# Minibinder variants against a Bacillota glyoxylase

The target was a glyoxylase of beta-lactamase superfamily II from Bacillota, or possibly one domain of it. Its site consisted mostly of loops, offering hydrophobic side chains, charged groups and exposed backbone.

Target sequence: MKILAMQLGPIETNCYIVYDEDTREAMVIDPAWDYERIDKALTDHDLTIKKIFLTHGHADHIGALQELRNHKNVPVYVSREDSGLIQNSKNNLSMFMGKKIECVSPEYMVSDGDTISVGSTVFTVYETPGHTPGGVCLYGGGVVFSGDTLFQYSIGRTDLYGGSYKQLIASIETKLMPLPDDTIVLPGHGPSTTIGNERQGNPYLEGRG

Starting minibinder, 70 residues: QGLEQFSTEEDKRALDFYFLGGPYVYNRYKYLSAMANSGSATPQDKKDFQDHLKEIARFVEKAKAYLRSQ

Here is the predicted structure of the unmutated complex.
Amino acid sequence: MKILAMQLGPIETNCYIVYDEDTREAMVIDPAWDYERIDKALTDHDLTIKKIFLTHGHADHIGALQELRNHKNVPVYVSREDSGLIQNSKNNLSMFMGKKIECVSPEYMVSDGDTISVGSTVFTVYETPGHTPGGVCLYGGGVVFSGDTLFQYSIGRTDLYGGSYKQLIASIETKLMPLPDDTIVLPGHGPSTTIGNERQGNPYLEGRG
Amino acid sequence: QGLEQFSTEEDKRALDFYFLGGPYVYNRYKYLSAMANSGSATPQDKKDFQDHLKEIARFVEKAKAYLRSQ
Repeated sequence: MKILAMQLGPIETNCYIVYDEDTREAMVIDPAWDYERIDKALTDHDLTIKKIFLTHGHADHIGALQELRNHKNVPVYVSREDSGLIQNSKNNLSMFMGKKIECVSPEYMVSDGDTISVGSTVFTVYETPGHTPGGVCLYGGGVVFSGDTLFQYSIGRTDLYGGSYKQLIASIETKLMPLPDDTIVLPGHGPSTTIGNERQGNPYLEGRG
Repeated sequence: QGLEQFSTEEDKRALDFYFLGGPYVYNRYKYLSAMANSGSATPQDKKDFQDHLKEIARFVEKAKAYLRSQ
């Protein structure tokens, strides 16, 4: 398994392309912005996109979603709770980011414990609500794509539409902190980290925030 | 010494734009500011906060350019 990372859009959102080295099949996680850069990365690495996966439905993670979906004609996966966000520019905050973003319905709605494969690598969906009602993380191959749930020495904000601080802390403690220490955290913003580093040093996880 | 340096109306809109759509920066600022302003702040805590303020300044200018283009 290989992972490409790009910072896209006006707030430098991490877009990931996960692919199998043998089959060259790929999944795009959070097509944040700039379809042409995403397409160029796929083309330059000789990749065939099969799936689009969303960690959550906020505007900065979906800015190229509709264009990528239209050009590649591949299924979109998102939680049921956040499927409404991708279709609603007020609730996904795109109305307030200077560009209205409203996408069509996703093909698949994921739930806790669902699996998604890229070649021989199997990922498990963890429901981690609190930043959004339907925030999810994707765990497999020694990594967790945490979206805006867990960052290096930080957590997602919880004061936006559908957010809950108490819920987000519970999600991180019950779903992410039990993962192996060497699990690489690939967040929606900022640098990568590990579960071990965050368990030891994340200020929001010491003393129940 | 923190965000008060971003004092124009355009600065404030740019900060609101980034903090609205950039949860990493919002929560990280709050943490680093608290560490740098604590009674037990180390020189590294103060440096980390100043480095983060430079990063915020870069994002503020990027946000202004984006908003002007819309």

All structures here were predicted, and every verdict on binding was computed from their interfaces rather than measured. Each step mutated the best design so far and was compared with it. Mutated residues always belong to the binder.

## Step 1: P23S

Pro23, in binder helix 2, lay against target His131, Asp148, Phe151, Gly156, Arg157 and His189. Serine outperformed it in silico and was carried forward. Ser23 kept only the contacts with Gly156 and Arg157, so a small polar residue may have suited this largely polar spot better than a rigid ring.

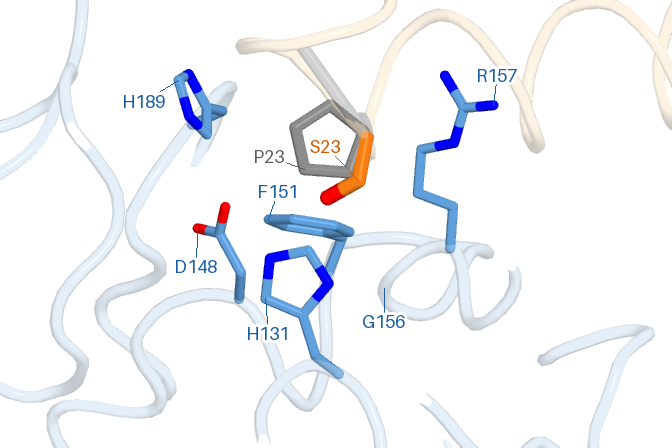
P23S, with the old side chain in gray, the new one in orange, and target His131, Asp148, Phe151, Gly156, Arg157 and His189 in blue. Throughout, dashed lines are the polar contacts of just the one model drawn; the description keeps to bonds found in a majority of the models.

## Step 2: L20M

Leu20, in helix 1, only grazed target Leu93, Phe96, Arg157 and Leu160. The methionine variant ranked about level, and leucine stayed. Met20 settled against Leu93, but this hydrophobic contact apparently added little.

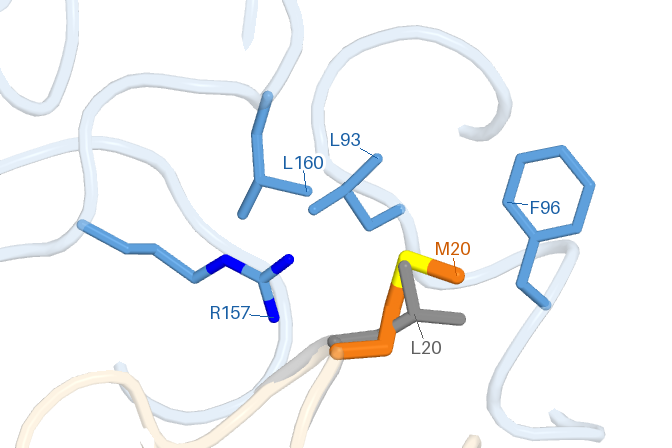
L20M beside target Leu93, Phe96, Arg157 and Leu160.

## Step 3: Y26T

Tyr26, in helix 2, rested on target Arg157. With threonine there, the design underperformed in silico and was dropped. Thr26 made no lasting target contact, although binder Leu20 gained one with target Phe96. An aromatic ring can lie along an arginine side chain, and threonine was probably too short to substitute.

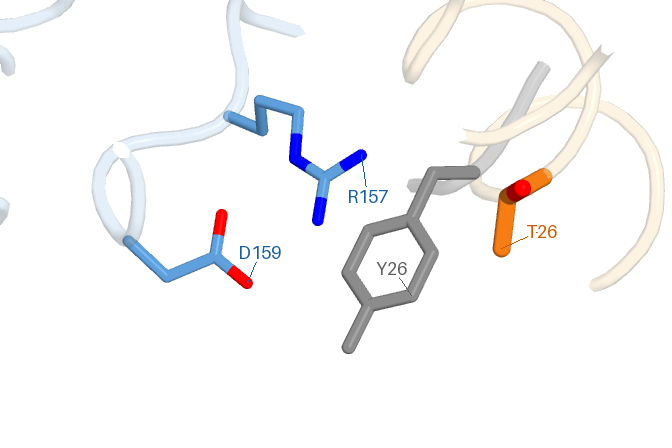
Y26T with target Arg157 and Asp159.

## Step 4: G22W

Gly22, in the loop before helix 2, had only faint contact with target Ile11 and His189. Tryptophan underperformed glycine in silico and was not kept. Trp22 leaned on His189 and hydrogen-bonded to it, but binder Tyr24 lost its own contact with that histidine. The bulky ring may have crowded its neighbours.

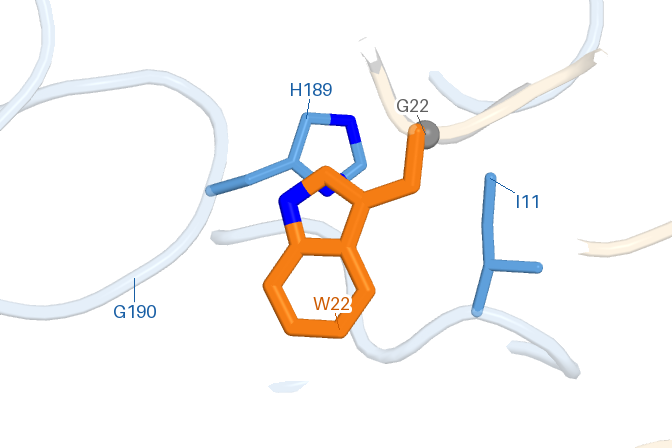
G22W near target Ile11, His189 and Gly190.

## Step 5: R28L

Arg28, in helix 2, brushed target Gln152, Tyr153 and Ser154. Leucine left the ranking essentially unchanged, so arginine remained. Leu28 merely skirted target Tyr153, Ser154 and Tyr204, while binder Leu20 picked up target Phe96. Neither side chain at position 28 seemed to contribute much in this design.

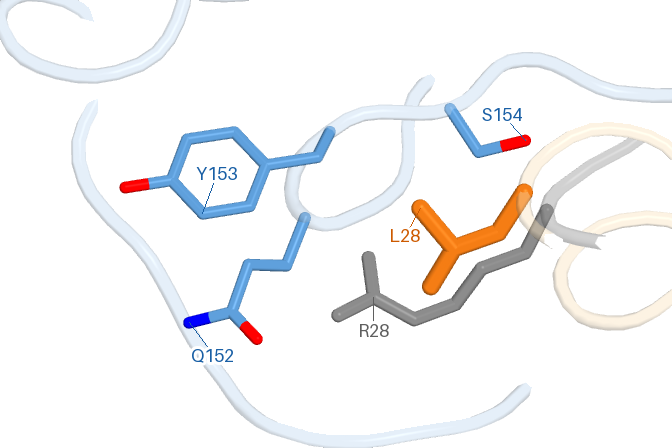
R28L alongside target Gln152, Tyr153 and Ser154.

## Step 6: L20S

Serine replaced Leu20, which sat at the fringe of target Leu93, Phe96, Arg157 and Leu160. The variant roughly matched the best design so far and was set aside. Ser20 stayed loosely near all of these except Phe96, and binder Arg28 moved against target Tyr153. Tolerance of both methionine and serine suggested that little depended on this side chain.

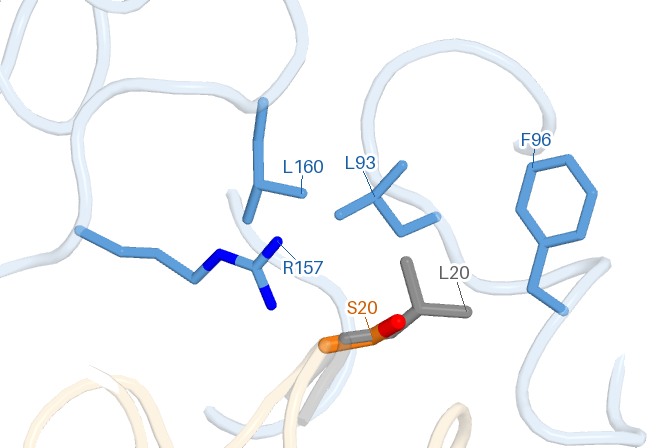
L20S among target Leu93, Phe96, Arg157 and Leu160.

## Step 7: F17Q

Phe17, in helix 1, covered a hydrophobic patch formed by target Pro10, Ile11 and Met97. The glutamine variant underperformed in silico, and phenylalanine was retained. The binder could not be placed reliably, leaving the new contacts unknown. A polar amide was plausibly a poor match for this nonpolar surface.

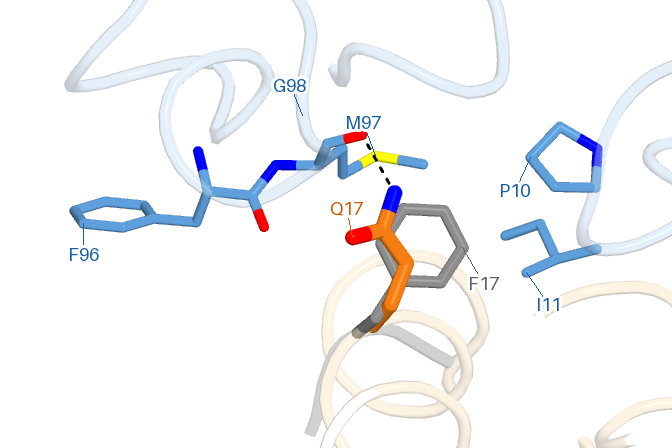
F17Q with target Pro10, Ile11, Phe96, Met97 and Gly98.

## Step 8: F17L and F59I

Phe17 contacted target Pro10, Ile11 and Met97, while Phe59, in helix 3, met target Ile11 and Glu12. The double mutant came out about even and was not adopted. Leu17 held only Met97, and Ile59 hardly reached Glu12. Elsewhere, binder Leu20, Arg28 and Tyr66 gained contacts with target Phe96, Tyr153 and Met97, respectively. These gains, along with the preserved hydrophobic character, may have offset the loss of the rings.

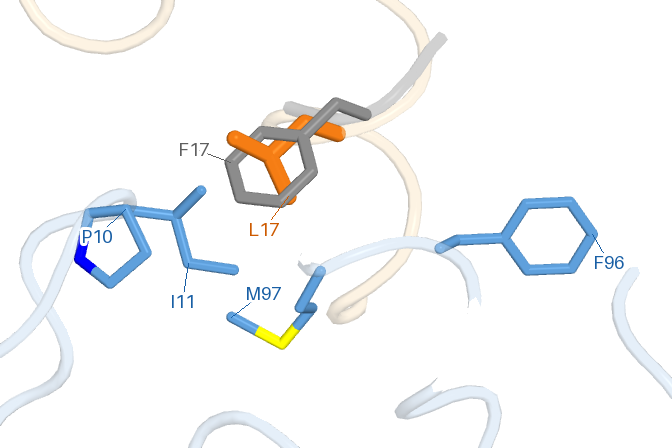
F17L beside target Pro10, Ile11, Phe96 and Met97.

## Step 9: G22N

Gly22, just within reach of target Ile11 and His189, became asparagine. This variant outperformed the best design so far in silico and took its place. Asn22 nestled against both residues, hydrogen-bonding to His189 and to the backbone of Ile11. Binder Asn27 also gained contact with target Arg157, and binder Arg28 with target Tyr153 and Ser154. A compact polar side chain probably bridged the two target loops without the bulk of tryptophan.

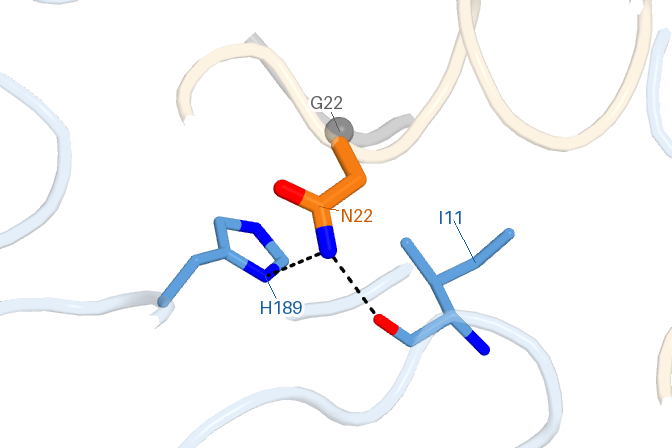
G22N with target Ile11 and His189.

## Step 10: R28L

With Asn22 in the binder, Arg28 lay along target Tyr153 and Ser154 and hydrogen-bonded to the Tyr153 backbone. The leucine variant underperformed in silico and was discarded. Leu28 only grazed those residues, and its side chain could not form the hydrogen bond. The mutation had been neutral in step 5, so its cost here likely reflected the arginine's closer engagement.

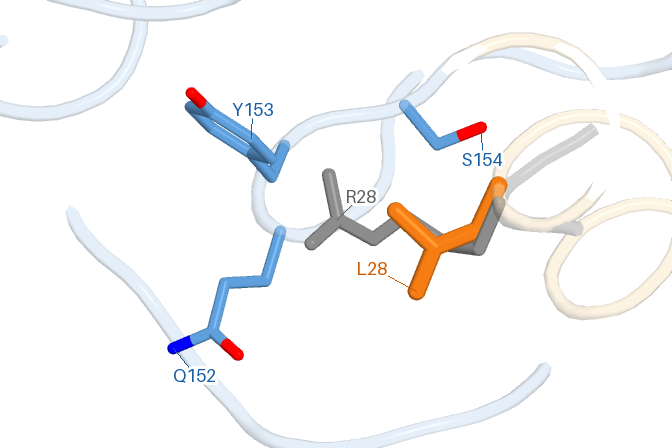
R28L near target Gln152, Tyr153 and Ser154.

## Step 11: Y18L and A63V

Tyr18, in helix 1, made marginal contact with target Ile11, and Ala63, in helix 3, had no consistent partner on the target. The double mutant outperformed the best design so far by a wide margin in silico, and both mutations were carried forward.

Leu18 fitted against target Ile11 and Val63 against target Pro10. Binder Ser23 traded its packing with target Gly156 and Arg157 for a hydrogen bond to the Arg157 backbone. Binder Arg28 lost its packing with target Tyr153, and binder Glu55 came near the similarly charged target Glu12. Snugger coverage of the hydrophobic patch may have outweighed those drawbacks, but neither mutation was tested alone.

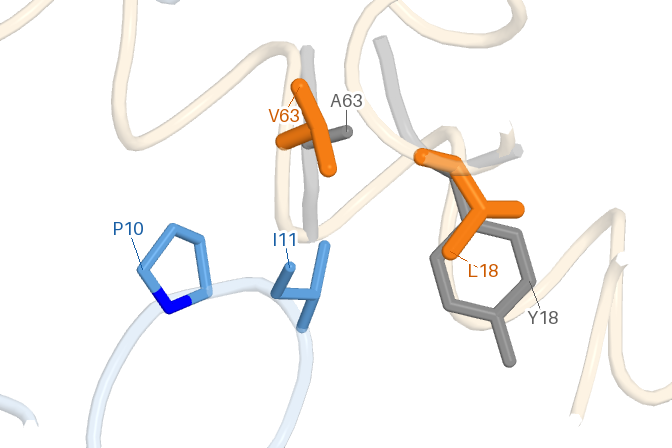
Y18L and A63V with target Pro10 and Ile11.

## Step 12: R13K and Y66F

Arg13, in helix 1, lightly touched target Gly98, and Tyr66, in helix 3, rested on target Pro10 and Trp33. The pair made no appreciable difference and was not kept. Lys13 had no stable target contact, while Phe66 preserved the packing of tyrosine, suggesting that the hydroxyl was dispensable.

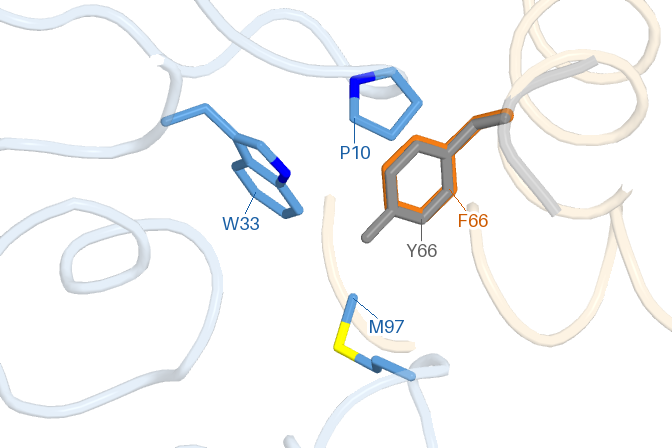
Y66F beside target Pro10, Trp33 and Met97.

## Step 13: G21S and N22L

Gly21, at the end of helix 1, hydrogen-bonded through its backbone to target His189, while Asn22 bonded to that histidine and the target Ile11 backbone. In silico, the double mutant underperformed severely, and it was dropped.

Ser21 touched target Met97 and Leu22 still lay against Ile11 and His189, but those hydrogen bonds were gone. Binder Leu18, Leu20 and Tyr24 lost contact with target Ile11, Met97 and Pro191, respectively, although binder Ser23 regained packing with target Gly156 and Arg157. Losing the polar anchors may have shifted the turn, though the effects of the two mutations could not be separated.

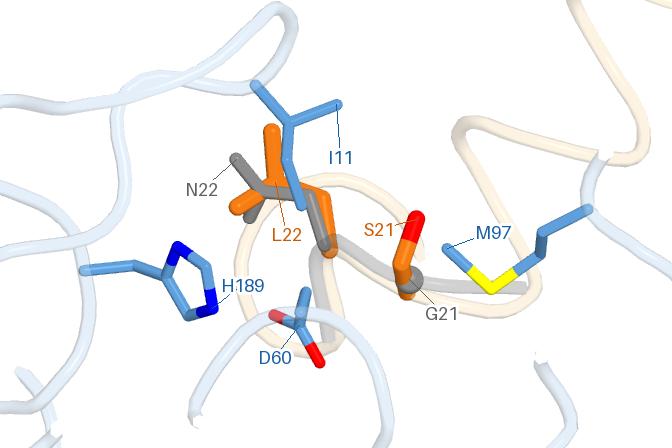
G21S and N22L with target Ile11, Asp60, Met97 and His189.

## Step 14: Y66M

Tyr66 sat against target Pro10 and Trp33. Methionine performed comparably in silico, and tyrosine stayed. Met66 kept Pro10 but lost Trp33, which implied that the tryptophan contact mattered little.

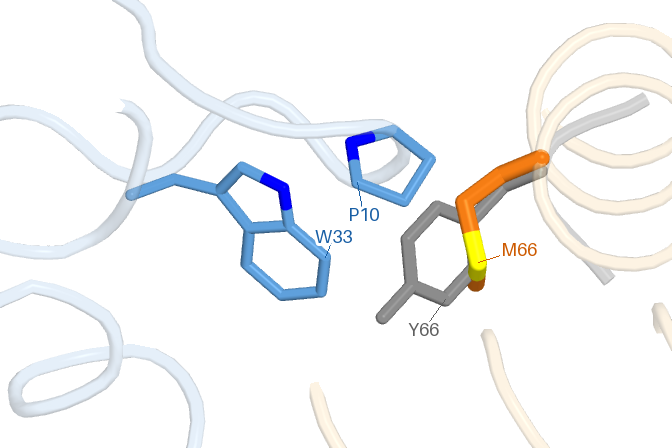
Y66M next to target Pro10 and Trp33.

## Step 15: N22D

Asn22 linked target His189 and the Ile11 backbone through hydrogen bonds. Aspartate ranked on a par with it and was not adopted. Asp22 retained the packing with both residues and the bond to His189, but lost the backbone bond. Similar size and the preserved histidine bond appeared to be enough.

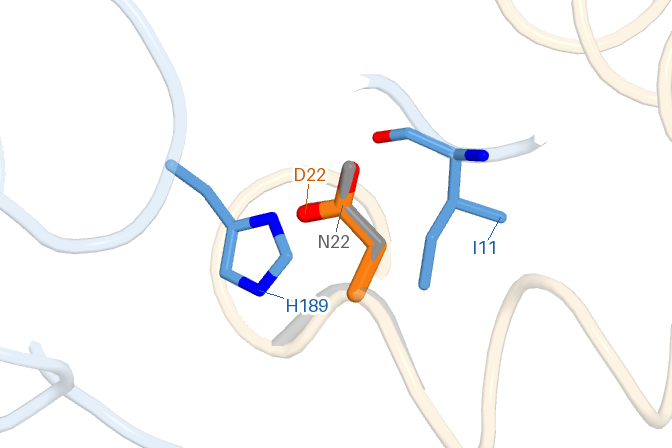
N22D beside target Ile11 and His189.

## Step 16: N27S

Asn27, in helix 2, hydrogen-bonded to the backbone of target Ile155 and Gly156, touched target Arg157, and bonded through its own backbone to target Tyr204. The outcome with serine was a near tie, so asparagine remained. Ser27 bonded to the backbone of Ile155 and Arg157 and kept the Tyr204 link. Either small polar residue seemed able to engage this loop.

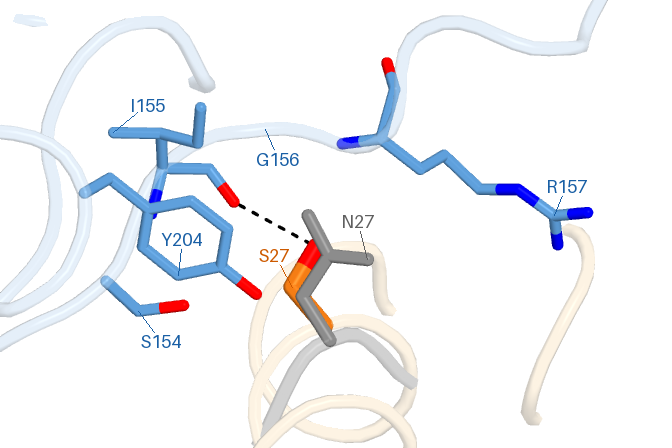
N27S with target Ser154, Ile155, Gly156, Arg157 and Tyr204.

## Y18L, G22N, P23S and A63V combined

The best design overall came from step 11. It far outperformed the starting design in silico, and its interface was predicted with confidence.

Final sequence: QGLEQFSTEEDKRALDFLFLGNSYVYNRYKYLSAMANSGSATPQDKKDFQDHLKEIARFVEKVKAYLRSQ

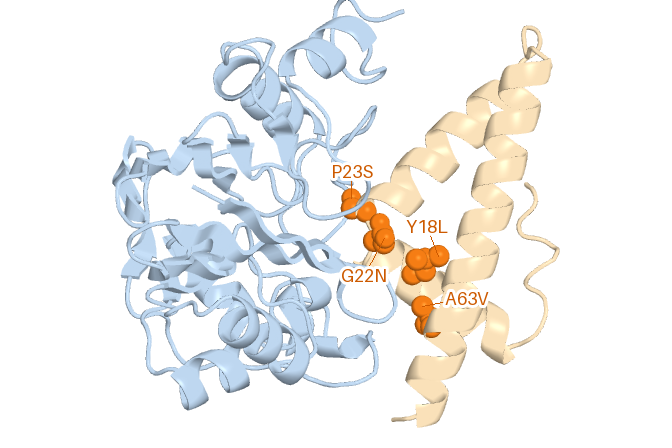
The final complex, with the target in pale blue, the binder in pale orange, and side chains that differ from the start as orange spheres.

## What this target wants from a binder

The predictions favored hydrophobic coverage of target Pro10, Ile11 and Met97, supplied by binder Phe17, Leu18, Phe59, Val63 and Tyr66. Nonpolar replacements were tolerated at positions 17, 59 and 66, whereas glutamine at 17 was disfavored.

At the binder's turn, they favored a compact hydrogen-bonding partner for target His189, either asparagine or aspartate at position 22, and serine over proline at 23. Tryptophan at 22 ranked lower, and serine at 21 combined with leucine at 22 ranked far lower.

Along the target loop from Tyr153 to Arg157, the models favored binder Tyr26 against the arginine, a small polar residue at 27, and Arg28 reaching the target backbone. They argued against threonine at 26, and against leucine at 28 once the arginine there had formed its hydrogen bond. Position 20 was permissive where tested.

Binder Tyr24 against target Phe151 and His189 to Pro191, and the salt bridges from binder Arg58 and Lys62 to target Glu12, appeared in both the starting and final models. These binder residues were never mutated, so their share of the predicted binding remained untested.